# Designing an antibody Fv against a CPCC family cysteine-rich protein

The target is a CPCC family cysteine-rich protein from Negativicutes, and the binder is an antibody Fv with a heavy chain (HC) and a light chain (LC), each numbered sequentially from its own first residue.

Target sequence: MVENNEILVPCPCCGEGKVESGHQYDVCMVCHWEDDPLQFEHPDYKGGANQMSLNEAREAHKRGEKTK

Starting binder sequence: VH: QVQLVQSGAEVKKPGASVKVSCKASGYTFTDGLIHWVRQAPGQRLEWMGDISPASGYTGYNQKFKGRVTITRDTSASTAYMELSSLRSEDTAVYYCARDDIVRIDSWGQGTLVTVSS VL: DIVMTQSPLSLPVTPGEPASISCRSRQSLLHSNGNNRLAWYLQKPGQSPQLLIYKGSNRFSGVPDRFSGSGSGTDFTLKISRVEAEDVGVYYCFQTFTGSRTFGGGTKLEIK

Co-folded model of the target and the binder:
Amino acid sequence: MVENNEILVPCPCCGEGKVESGHQYDVCMVCHWEDDPLQFEHPDYKGGANQMSLNEAREAHKRGEKTK
Amino acid sequence: QVQLVQSGAEVKKPGASVKVSCKASGYTFTDGLIHWVRQAPGQRLEWMGDISPASGYTGYNQKFKGRVTITRDTSASTAYMELSSLRSEDTAVYYCARDDIVRIDSWGQGTLVTVSS
Amino acid sequence: DIVMTQSPLSLPVTPGEPASISCRSRQSLLHSNGNNRLAWYLQKPGQSPQLLIYKGSNRFSGVPDRFSGSGSGTDFTLKISRVEAEDVGVYYCFQTFTGSRTFGGGTKLEIK
């Protein structure tokens, strides 16, 4: 087995933190967004791993508000 | 050289609250998550929740939701876990641990919290 | 929460012999990027847990090469090729696939 390399991409919510590529439930160290693949693919979808949609969370982060 | 140093052992009565501290050194405190894990005598490790020190945002194990509050003070490089409405089954060693995005690689020394009547 | 089941619960081993510990998850821990979100920890008597293996098979820095992790998806194995006295303690698997982390029940390794 080839040793896994950590491929990190910007958090879809805040862009400031990192998550692993693949968009599968990694938690951002900065904004604590949980990188739900359904919410990544459908950024207006609420009720995945996060209560907010990705677009709602992006806007909340820009305003300095909690993302959930 | 990462170090997580926790506050000392505590003895509490049922119904009280306890707040355990975890002071981090040897890395930039806002780089990573801090997890809280407990272990009752003779039992498995149990994840309680985590915090992003950068934002202060938290995630909790549903088992503890409503009783656990995780906070941090970035100027002191310190995370805190507060457990309220203590019961005898909350007697455990409480650990903090650092997550560098890929893995949890460093643990505090543990804090024994004893809940007895 | 993802239920994690370890076996055996207790594992007495003669020094110098191999040991094998099983961990099963109720759900696949295989991330779409190909990494298994499974770690192994050793808790020696009176000590905090220490990381041995992350992402199913990656040995953490400083961990002896007699420790190896294998498996994928729902079935994972930790192997110790030749057990030493310092290896005694409780071994835990730990899933990091979801935000709500869970540990296995532990496997106590003892020298007989």

Every structure and every change in binding described here was computed, not measured in a laboratory.

## 1. LC His31 to Lys, LC Ser32 to Gly, LC Gly34 to Arg

All three mutations sat in the first light-chain CDR. The starting binder had no reliably predicted pose, so what the old residues touched was unknown. Together the changes added two positive charges and removed a hydroxyl.

Benchmarked against the parent sequence, the triple variant was ranked lower for predicted binding, and none of its mutations was kept. Its own pose was just as uncertain, so the contacts offer no explanation, and the three effects can't be separated.

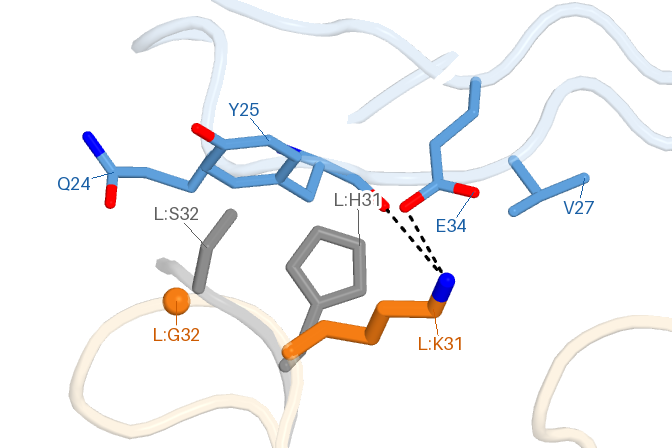
LC His31 to Lys and LC Ser32 to Gly, with the old side chains in gray, the new ones in orange and target residues Gln24, Tyr25, Val27 and Glu34 in blue. Throughout, dashed lines are the polar contacts of just the one model drawn; a bond that most other predictions lack is treated as absent in the text.

## 2. HC Tyr57 to Arg

HC Tyr57 lies in the second heavy-chain CDR. The mutation swapped an aromatic side chain for a long, positively charged one, again without a dependable view of what the tyrosine touched.

According to the prediction, the Arg57 variant bound the target worse than the parent sequence, so Tyr57 stayed. The new pose was also unreliable. One possible reason is charge: the target has lysines of its own, and a positive side chain placed near them would be repelled.

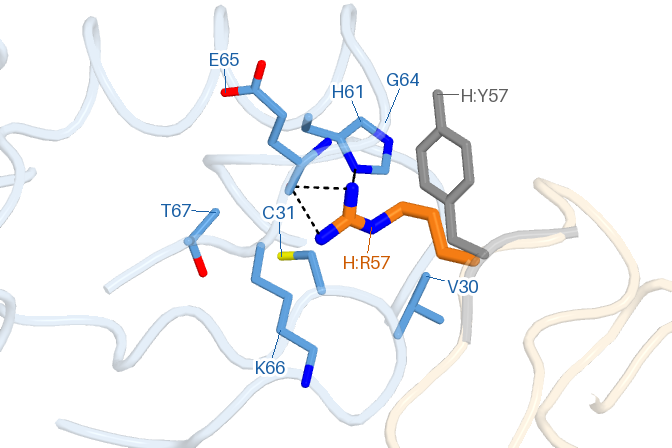
HC Tyr57 to Arg, shown with target residues Val30, Cys31, His61, Gly64, Glu65, Lys66 and Thr67.

## 3. HC Gly32 to Ser

This mutation in the first heavy-chain CDR gave a residue with no side chain a small hydroxyl group. The contacts of Gly32 were unknown, as the parent pose was still uncertain.

Predicted binding after Gly32 to Ser was far better than that of the parent sequence, and Ser32 was carried forward. The variant also came with a usable pose, in which Ser32 only grazed the target's Met29. So slight a contact doesn't account for so large a predicted gain.

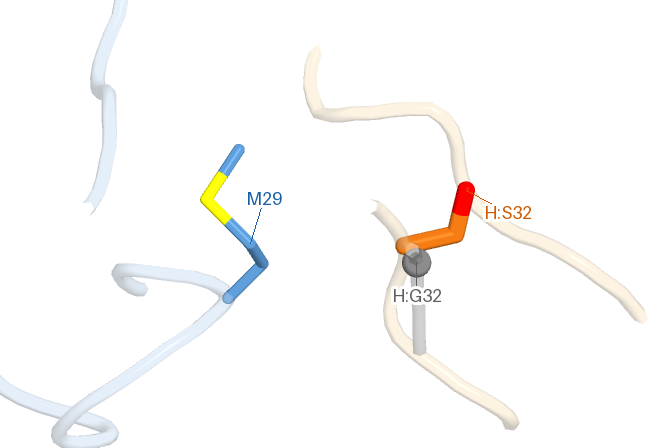
HC Gly32 to Ser, beside target residue Met29.

## 4. HC Gly59 to Tyr

With a pose to consult, HC Gly59 in the second heavy-chain CDR could be seen using its backbone to hydrogen-bond the target's His32. The mutation put a large aromatic side chain at that spot.

In the computed ranking, the Tyr59 variant fell far short of the parent sequence, and Gly59 was retained. No trustworthy pose remained. A likely reason is size: a bulky ring may not fit where the glycine backbone sits close to the target.

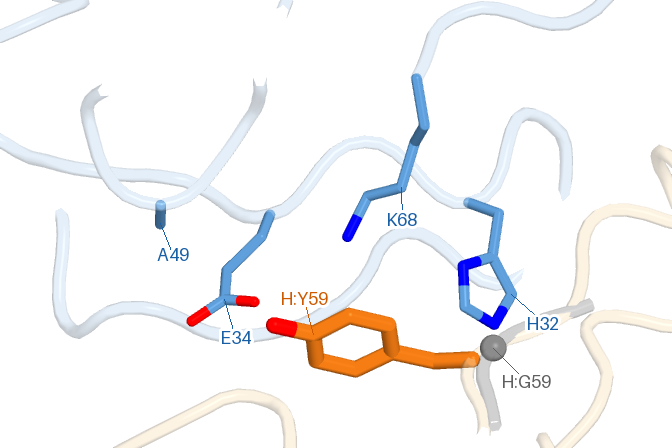
HC Gly59 to Tyr, shown with target residues His32, Glu34, Ala49 and Lys68.

## 5. LC Thr98 to Gly

LC Thr98, in the third light-chain CDR, made only marginal contact with the target's Glu34. The mutation removed its side chain altogether.

Benchmarked against the parent sequence, the Gly98 variant was ranked about equally for predicted binding, and Thr98 stayed in place. Gly98 lay at the fringe of Tyr25 and Glu34. Since the threonine side chain was doing little, losing it probably cost little.

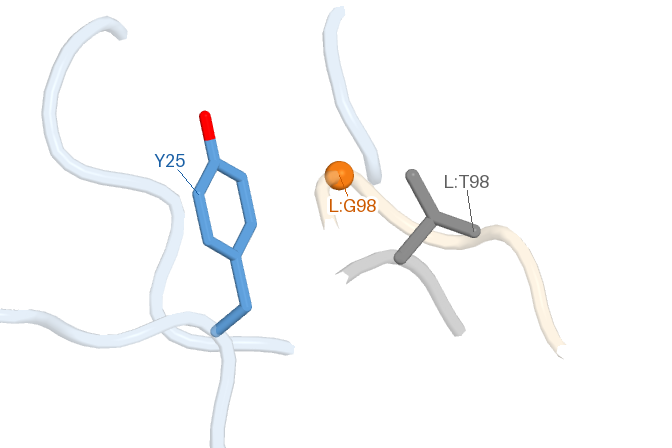
LC Thr98 to Gly, near target residue Tyr25.

## 6. LC His31 to Arg

In the parent pose, LC His31 rested against the target's Gln24 and Tyr25. This mutation tested a longer side chain with a full positive charge.

According to the prediction, the Arg31 variant bound worse than the parent sequence, so His31 stayed. Arg31 kept both neighbors and added a hydrogen bond to the backbone of Gln24. Nearby, LC Ser32 gained a hydrogen bond to Gln24 while LC Asn35 lost one. On contacts alone this looks no poorer, so the lower ranking is unexplained.

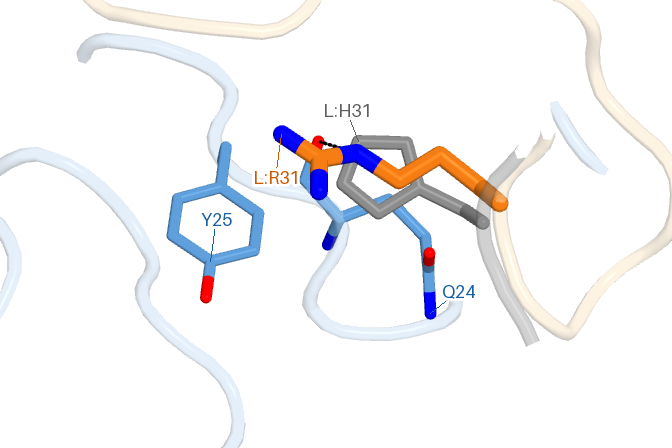
LC His31 to Arg, against target residues Gln24 and Tyr25.

## 7. HC Ala54 to Leu

HC Ala54, in the second heavy-chain CDR, nestled against the target's Val30. Leucine is also hydrophobic, but considerably larger.

Predicted binding after Ala54 to Leu was far worse than that of the parent sequence, and Ala54 was kept. The pose was no longer dependable. Because the hydrophobic character was preserved, the added bulk is the likelier problem.

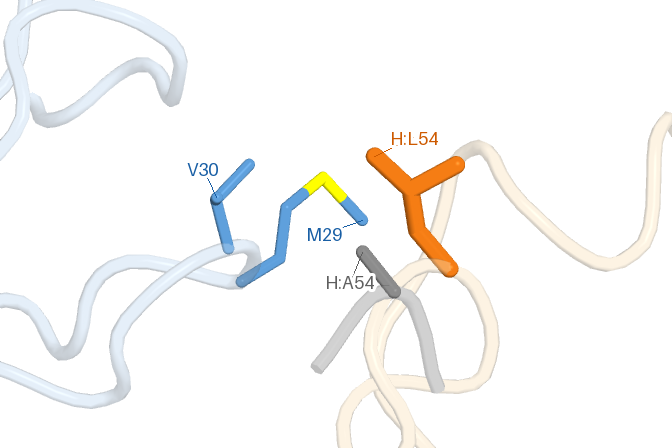
HC Ala54 to Leu, with target residues Met29 and Val30.

## 8. HC Ser32 to Trp, HC Ile51 to Asn, LC Asn33 to Tyr

Three CDR positions changed at once. HC Ser32 skimmed Met29, HC Ile51 lightly met His32, and LC Asn33 lay against Gln24, all on the target. The mutations brought in two large aromatics and replaced a hydrophobic residue with a polar one.

The prediction had this triple variant greatly underperforming the parent sequence, and none of it was carried forward. The pose was lost too. Bulk at two positions may have been hard to accommodate, but the set can't show which mutation mattered.

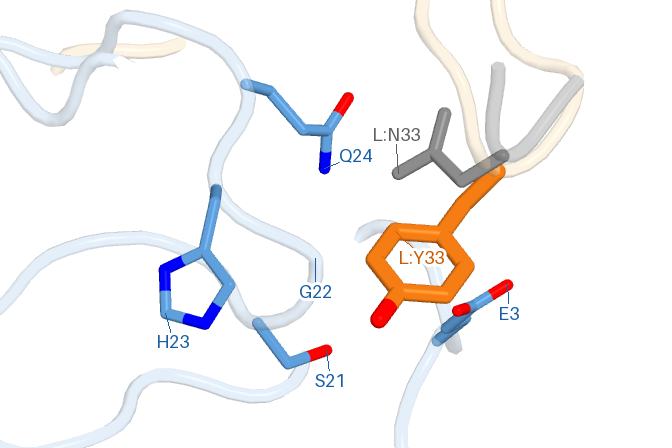
LC Asn33 to Tyr, with target residues Glu3, Ser21, Gly22, His23 and Gln24.

## 9. HC Tyr57 to Asp

HC Tyr57 now had visible work: it covered the target's Cys31, His32 and Lys66 and hydrogen-bonded to the backbone of Glu65. Aspartate is much smaller and negatively charged.

Benchmarked against the parent sequence, the Asp57 variant was ranked lower for predicted binding, leaving Tyr57 in place. Asp57 reached only His32. The short side chain probably gave up too much contact surface.

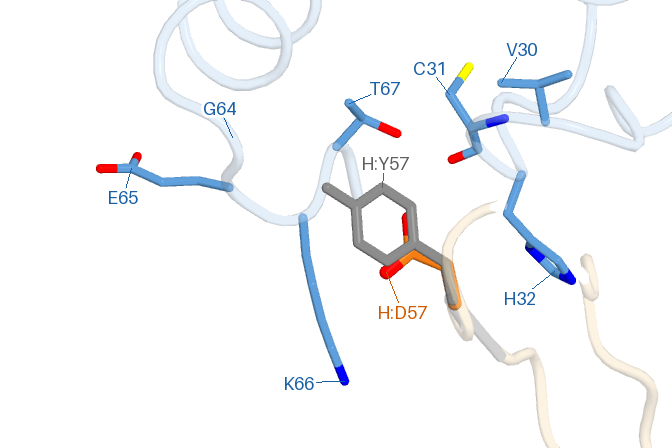
HC Tyr57 to Asp, among target residues Val30, Cys31, His32, Gly64, Glu65, Lys66 and Thr67.

## 10. HC Ser52 to Trp, HC Ile101 to Lys, LC Tyr54 to Lys

HC Ser52 hydrogen-bonded to the backbone of the target's Cys28 and Met29 and sat against Met29 and Val30. HC Ile101 contacted Val19, Asp26 and Met29, and LC Tyr54, a framework residue, hydrogen-bonded to Glu6.

According to the prediction, this variant bound the target far worse than the parent sequence, and all three mutations were dropped. No reliable pose survived. Trading a small polar residue for a large ring and a hydrophobic one for a charge are both plausible causes, but they weren't tested apart.

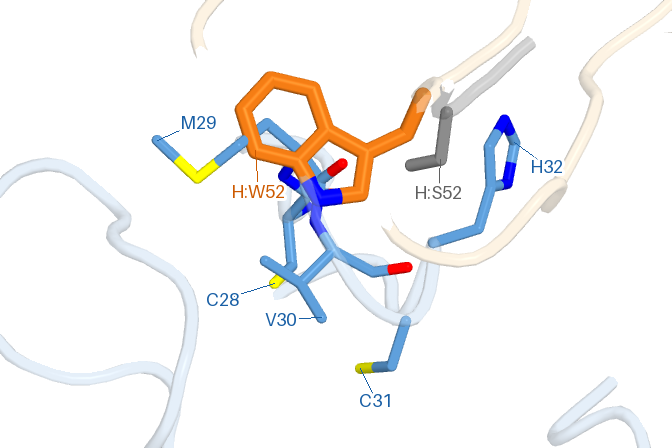
HC Ser52 to Trp, with target residues Cys28, Met29, Val30, Cys31 and His32.

## 11. HC Tyr57 to Met, HC Val102 to Asn, HC Arg103 to Lys

HC Tyr57 had the contacts described in section 9. In the third heavy-chain CDR, HC Val102 leaned on the target's Glu6 and Glu20, and HC Arg103 formed a salt bridge with Glu6.

Predicted binding after this triple change was better than that of the parent sequence, and all three mutations were carried forward. Met57 touched Cys31, His32, Lys66, Thr67 and Lys68. Asn102 hydrogen-bonded to Glu20 and Asp26, and Lys103 preserved the salt bridge. LC Lys55 gained a salt bridge with Glu6, while HC Ile101 lost its contacts with Asp26 and Met29 and LC Tyr54 its hydrogen bond. A polar residue suits the acidic pair better than valine, though the gain belongs to the set.

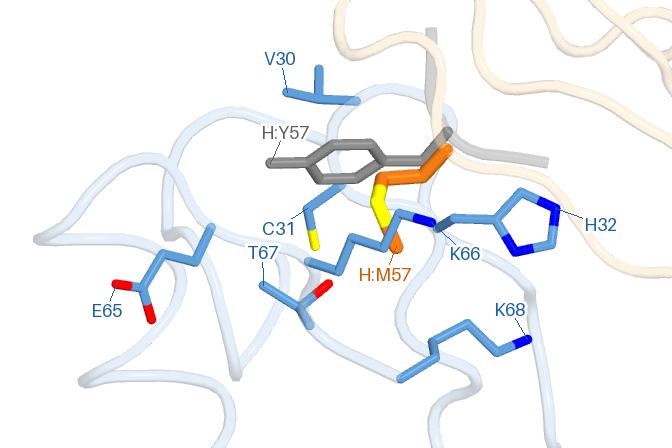
HC Tyr57 to Met, with target residues Val30, Cys31, His32, Glu65, Lys66, Thr67 and Lys68.

## 12. HC Met57 to Ile

HC Met57 now spanned five target residues, from Cys31 and His32 to Lys66, Thr67 and Lys68. Isoleucine is hydrophobic too, but shorter and branched.

In the computed comparison, the Ile57 variant underperformed the parent sequence by a wide margin, so Met57 remained. The pose became unreliable. Methionine's longer, more flexible chain may be what this stretch needs.

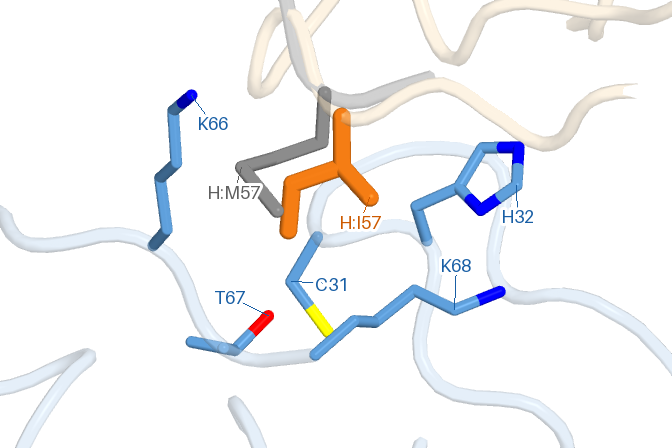
HC Met57 to Ile, with target residues Cys31, His32, Lys66, Thr67 and Lys68.

## 13. LC His31 to Asn

LC His31 was still resting against the target's Gln24 and Tyr25. Asparagine is smaller, polar and not aromatic.

Benchmarked against the parent sequence, the Asn31 variant was ranked about equally for predicted binding, and His31 was kept. Asn31 held on to Gln24 but let go of Tyr25, which suggests that the Tyr25 contact contributed little in this pose.

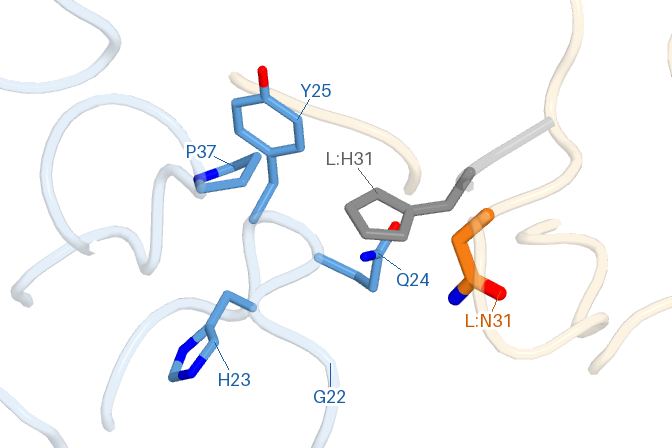
LC His31 to Asn, with target residues Gly22, His23, Gln24, Tyr25 and Pro37.

## 14. LC Phe97 to Leu

LC Phe97, in the third light-chain CDR, made light contact with the target's Tyr25 and Glu34. The mutation replaced its ring with a smaller hydrophobic side chain.

According to the prediction, the Leu97 variant bound better than the parent sequence, and Leu97 was carried forward. Leu97 itself only brushed Gln24 and Tyr25. Elsewhere, HC Ile101 gained contacts with Leu8 and Met29, while HC Ser52 swapped its hydrogen bond to the Cys28 backbone for one to Val30's and no longer pressed on Val30; LC Thr98 lost Tyr25. The smaller side chain may have let the chains settle differently.

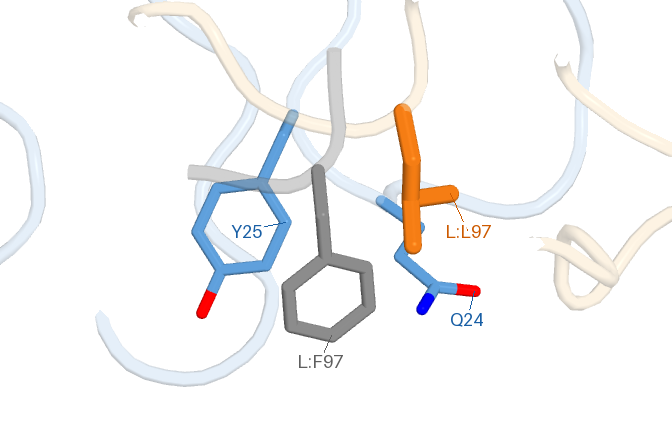
LC Phe97 to Leu, with target residues Gln24 and Tyr25.

## 15. HC Asn102 to Val

This mutation restored the starting residue at one position from section 11. HC Asn102 was hydrogen-bonded to the target's Glu20 and Asp26.

Predicted binding after Asn102 to Val was worse than that of the parent sequence, so Asn102 stayed. Val102 lay against Glu6 instead, HC Ile101 lost Leu8, and LC Asn33 and Asn35 lost hydrogen bonds to Glu20. Valine's side chain can't hydrogen-bond to acidic residues, which probably explains part of the drop.

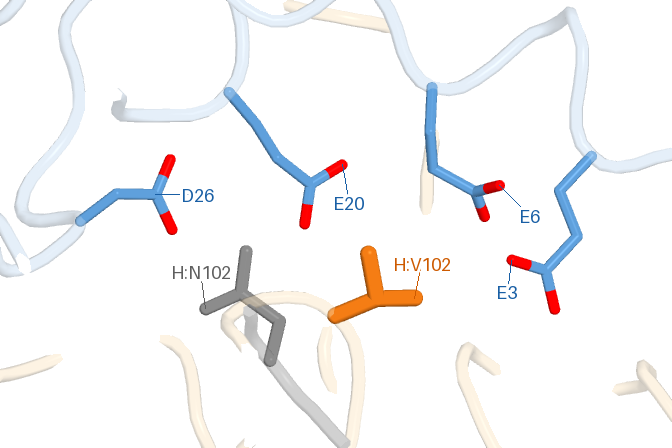
HC Asn102 to Val, with target residues Glu3, Glu6, Glu20 and Asp26.

## 16. LC His31 to Asn

The mutation from section 13 returned in a changed parent. LC His31 now touched the target's Gly22 and Gln24 and hydrogen-bonded to both the Gln24 backbone and Asp26.

By the model's estimate, the Asn31 variant trailed the parent sequence by a large margin, and His31 was retained. The pose was no longer dependable. Histidine had more to lose here than before, and the shorter asparagine probably couldn't replace it.

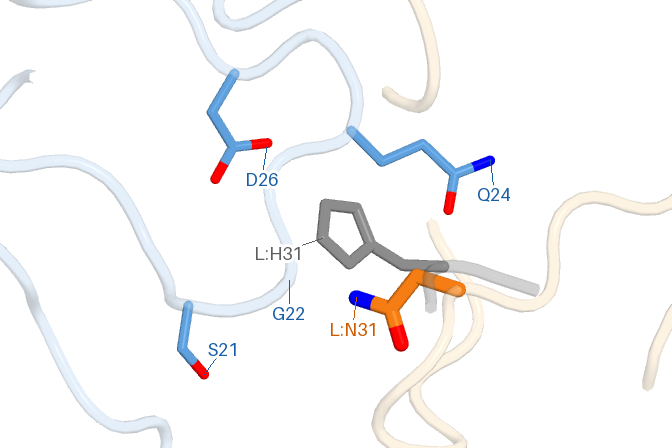
LC His31 to Asn, with target residues Ser21, Gly22, Gln24 and Asp26.

## 17. HC Met57 to Ile, LC His31 to Asn, LC Thr98 to Gly

Three mutations seen earlier were combined. HC Met57 covered the target's Cys31, His32, Lys66 and Lys68, LC His31 had the contacts just described, and LC Thr98 grazed Tyr25.

Benchmarked against the parent sequence, the triple variant was ranked far lower for predicted binding, and nothing was carried forward. The pose shifted. Ile57 lost Lys68; Asn31 met Gln24 and Tyr25 but lost its hydrogen bonds; Gly98 stayed marginal. HC Ser55 and LC Ser32 also lost hydrogen bonds, only partly offset by new ones from LC Asn35 and Arg37 to Gln24. Smaller side chains at positions 57 and 31 are a plausible cause, though the set doesn't divide the blame.

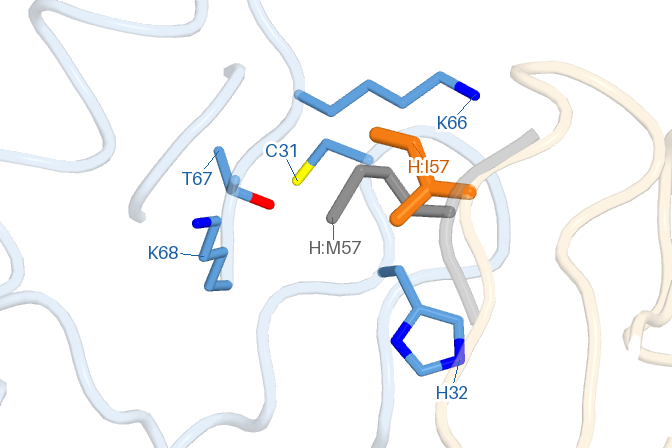
HC Met57 to Ile, with target residues Cys31, His32, Lys66, Thr67 and Lys68.

## The final design

The best design was the variant from section 14. It carried HC Ser32, Met57, Asn102 and Lys103 and LC Leu97, and was predicted to bind far better than the start, with moderate confidence in its interface.

Final binder sequence: VH: QVQLVQSGAEVKKPGASVKVSCKASGYTFTDSLIHWVRQAPGQRLEWMGDISPASGMTGYNQKFKGRVTITRDTSASTAYMELSSLRSEDTAVYYCARDDINKIDSWGQGTLVTVSS VL: DIVMTQSPLSLPVTPGEPASISCRSRQSLLHSNGNNRLAWYLQKPGQSPQLLIYKGSNRFSGVPDRFSGSGSGTDFTLKISRVEAEDVGVYYCFQTLTGSRTFGGGTKLEIK

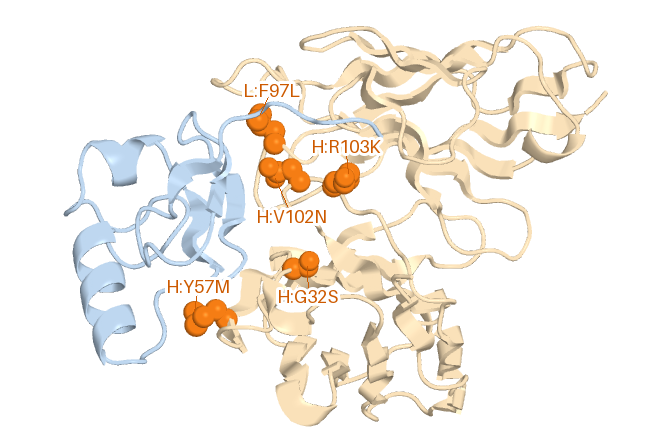
The whole final complex, with the target in pale blue, the binder in pale orange and the side chains that differ from the start as orange spheres.

## What this target wants from a binder

The predictions favor a heavy chain that fits closely along target residues 27 to 32. HC positions 54 and 59 call for small residues: Ala54 meets Val30, Gly59 uses its backbone to bond His32, and larger side chains at either were predicted to be costly. Ser52 and Ser55 hydrogen-bond to the backbone in this stretch, Asp50 pairs with His32, and Leu33 and Ile101 supply hydrophobic contact around Met29. Serine was favored over glycine at HC 32, for reasons the contacts don't show.

HC position 57 favors a long, flexible, uncharged side chain that can cover Cys31, His32 and Lys66. Methionine did well as part of a set; arginine, aspartate and isoleucine all ranked lower than the residue they replaced.

The target's acidic residues, Glu20 and Asp26, favor polar or positively charged partners. HC Asn102 beat valine when tested alone, and LC Asn33, Asn35, Arg37 and Lys55 also engage this patch. LC His31 is best kept in the final context, although asparagine was tolerated earlier. LC 97 favors leucine over phenylalanine, while LC 98 seems to matter little. Above all, the predictions advise against adding bulk where the heavy chain sits close, and against giving up hydrogen bonds to the acidic patch.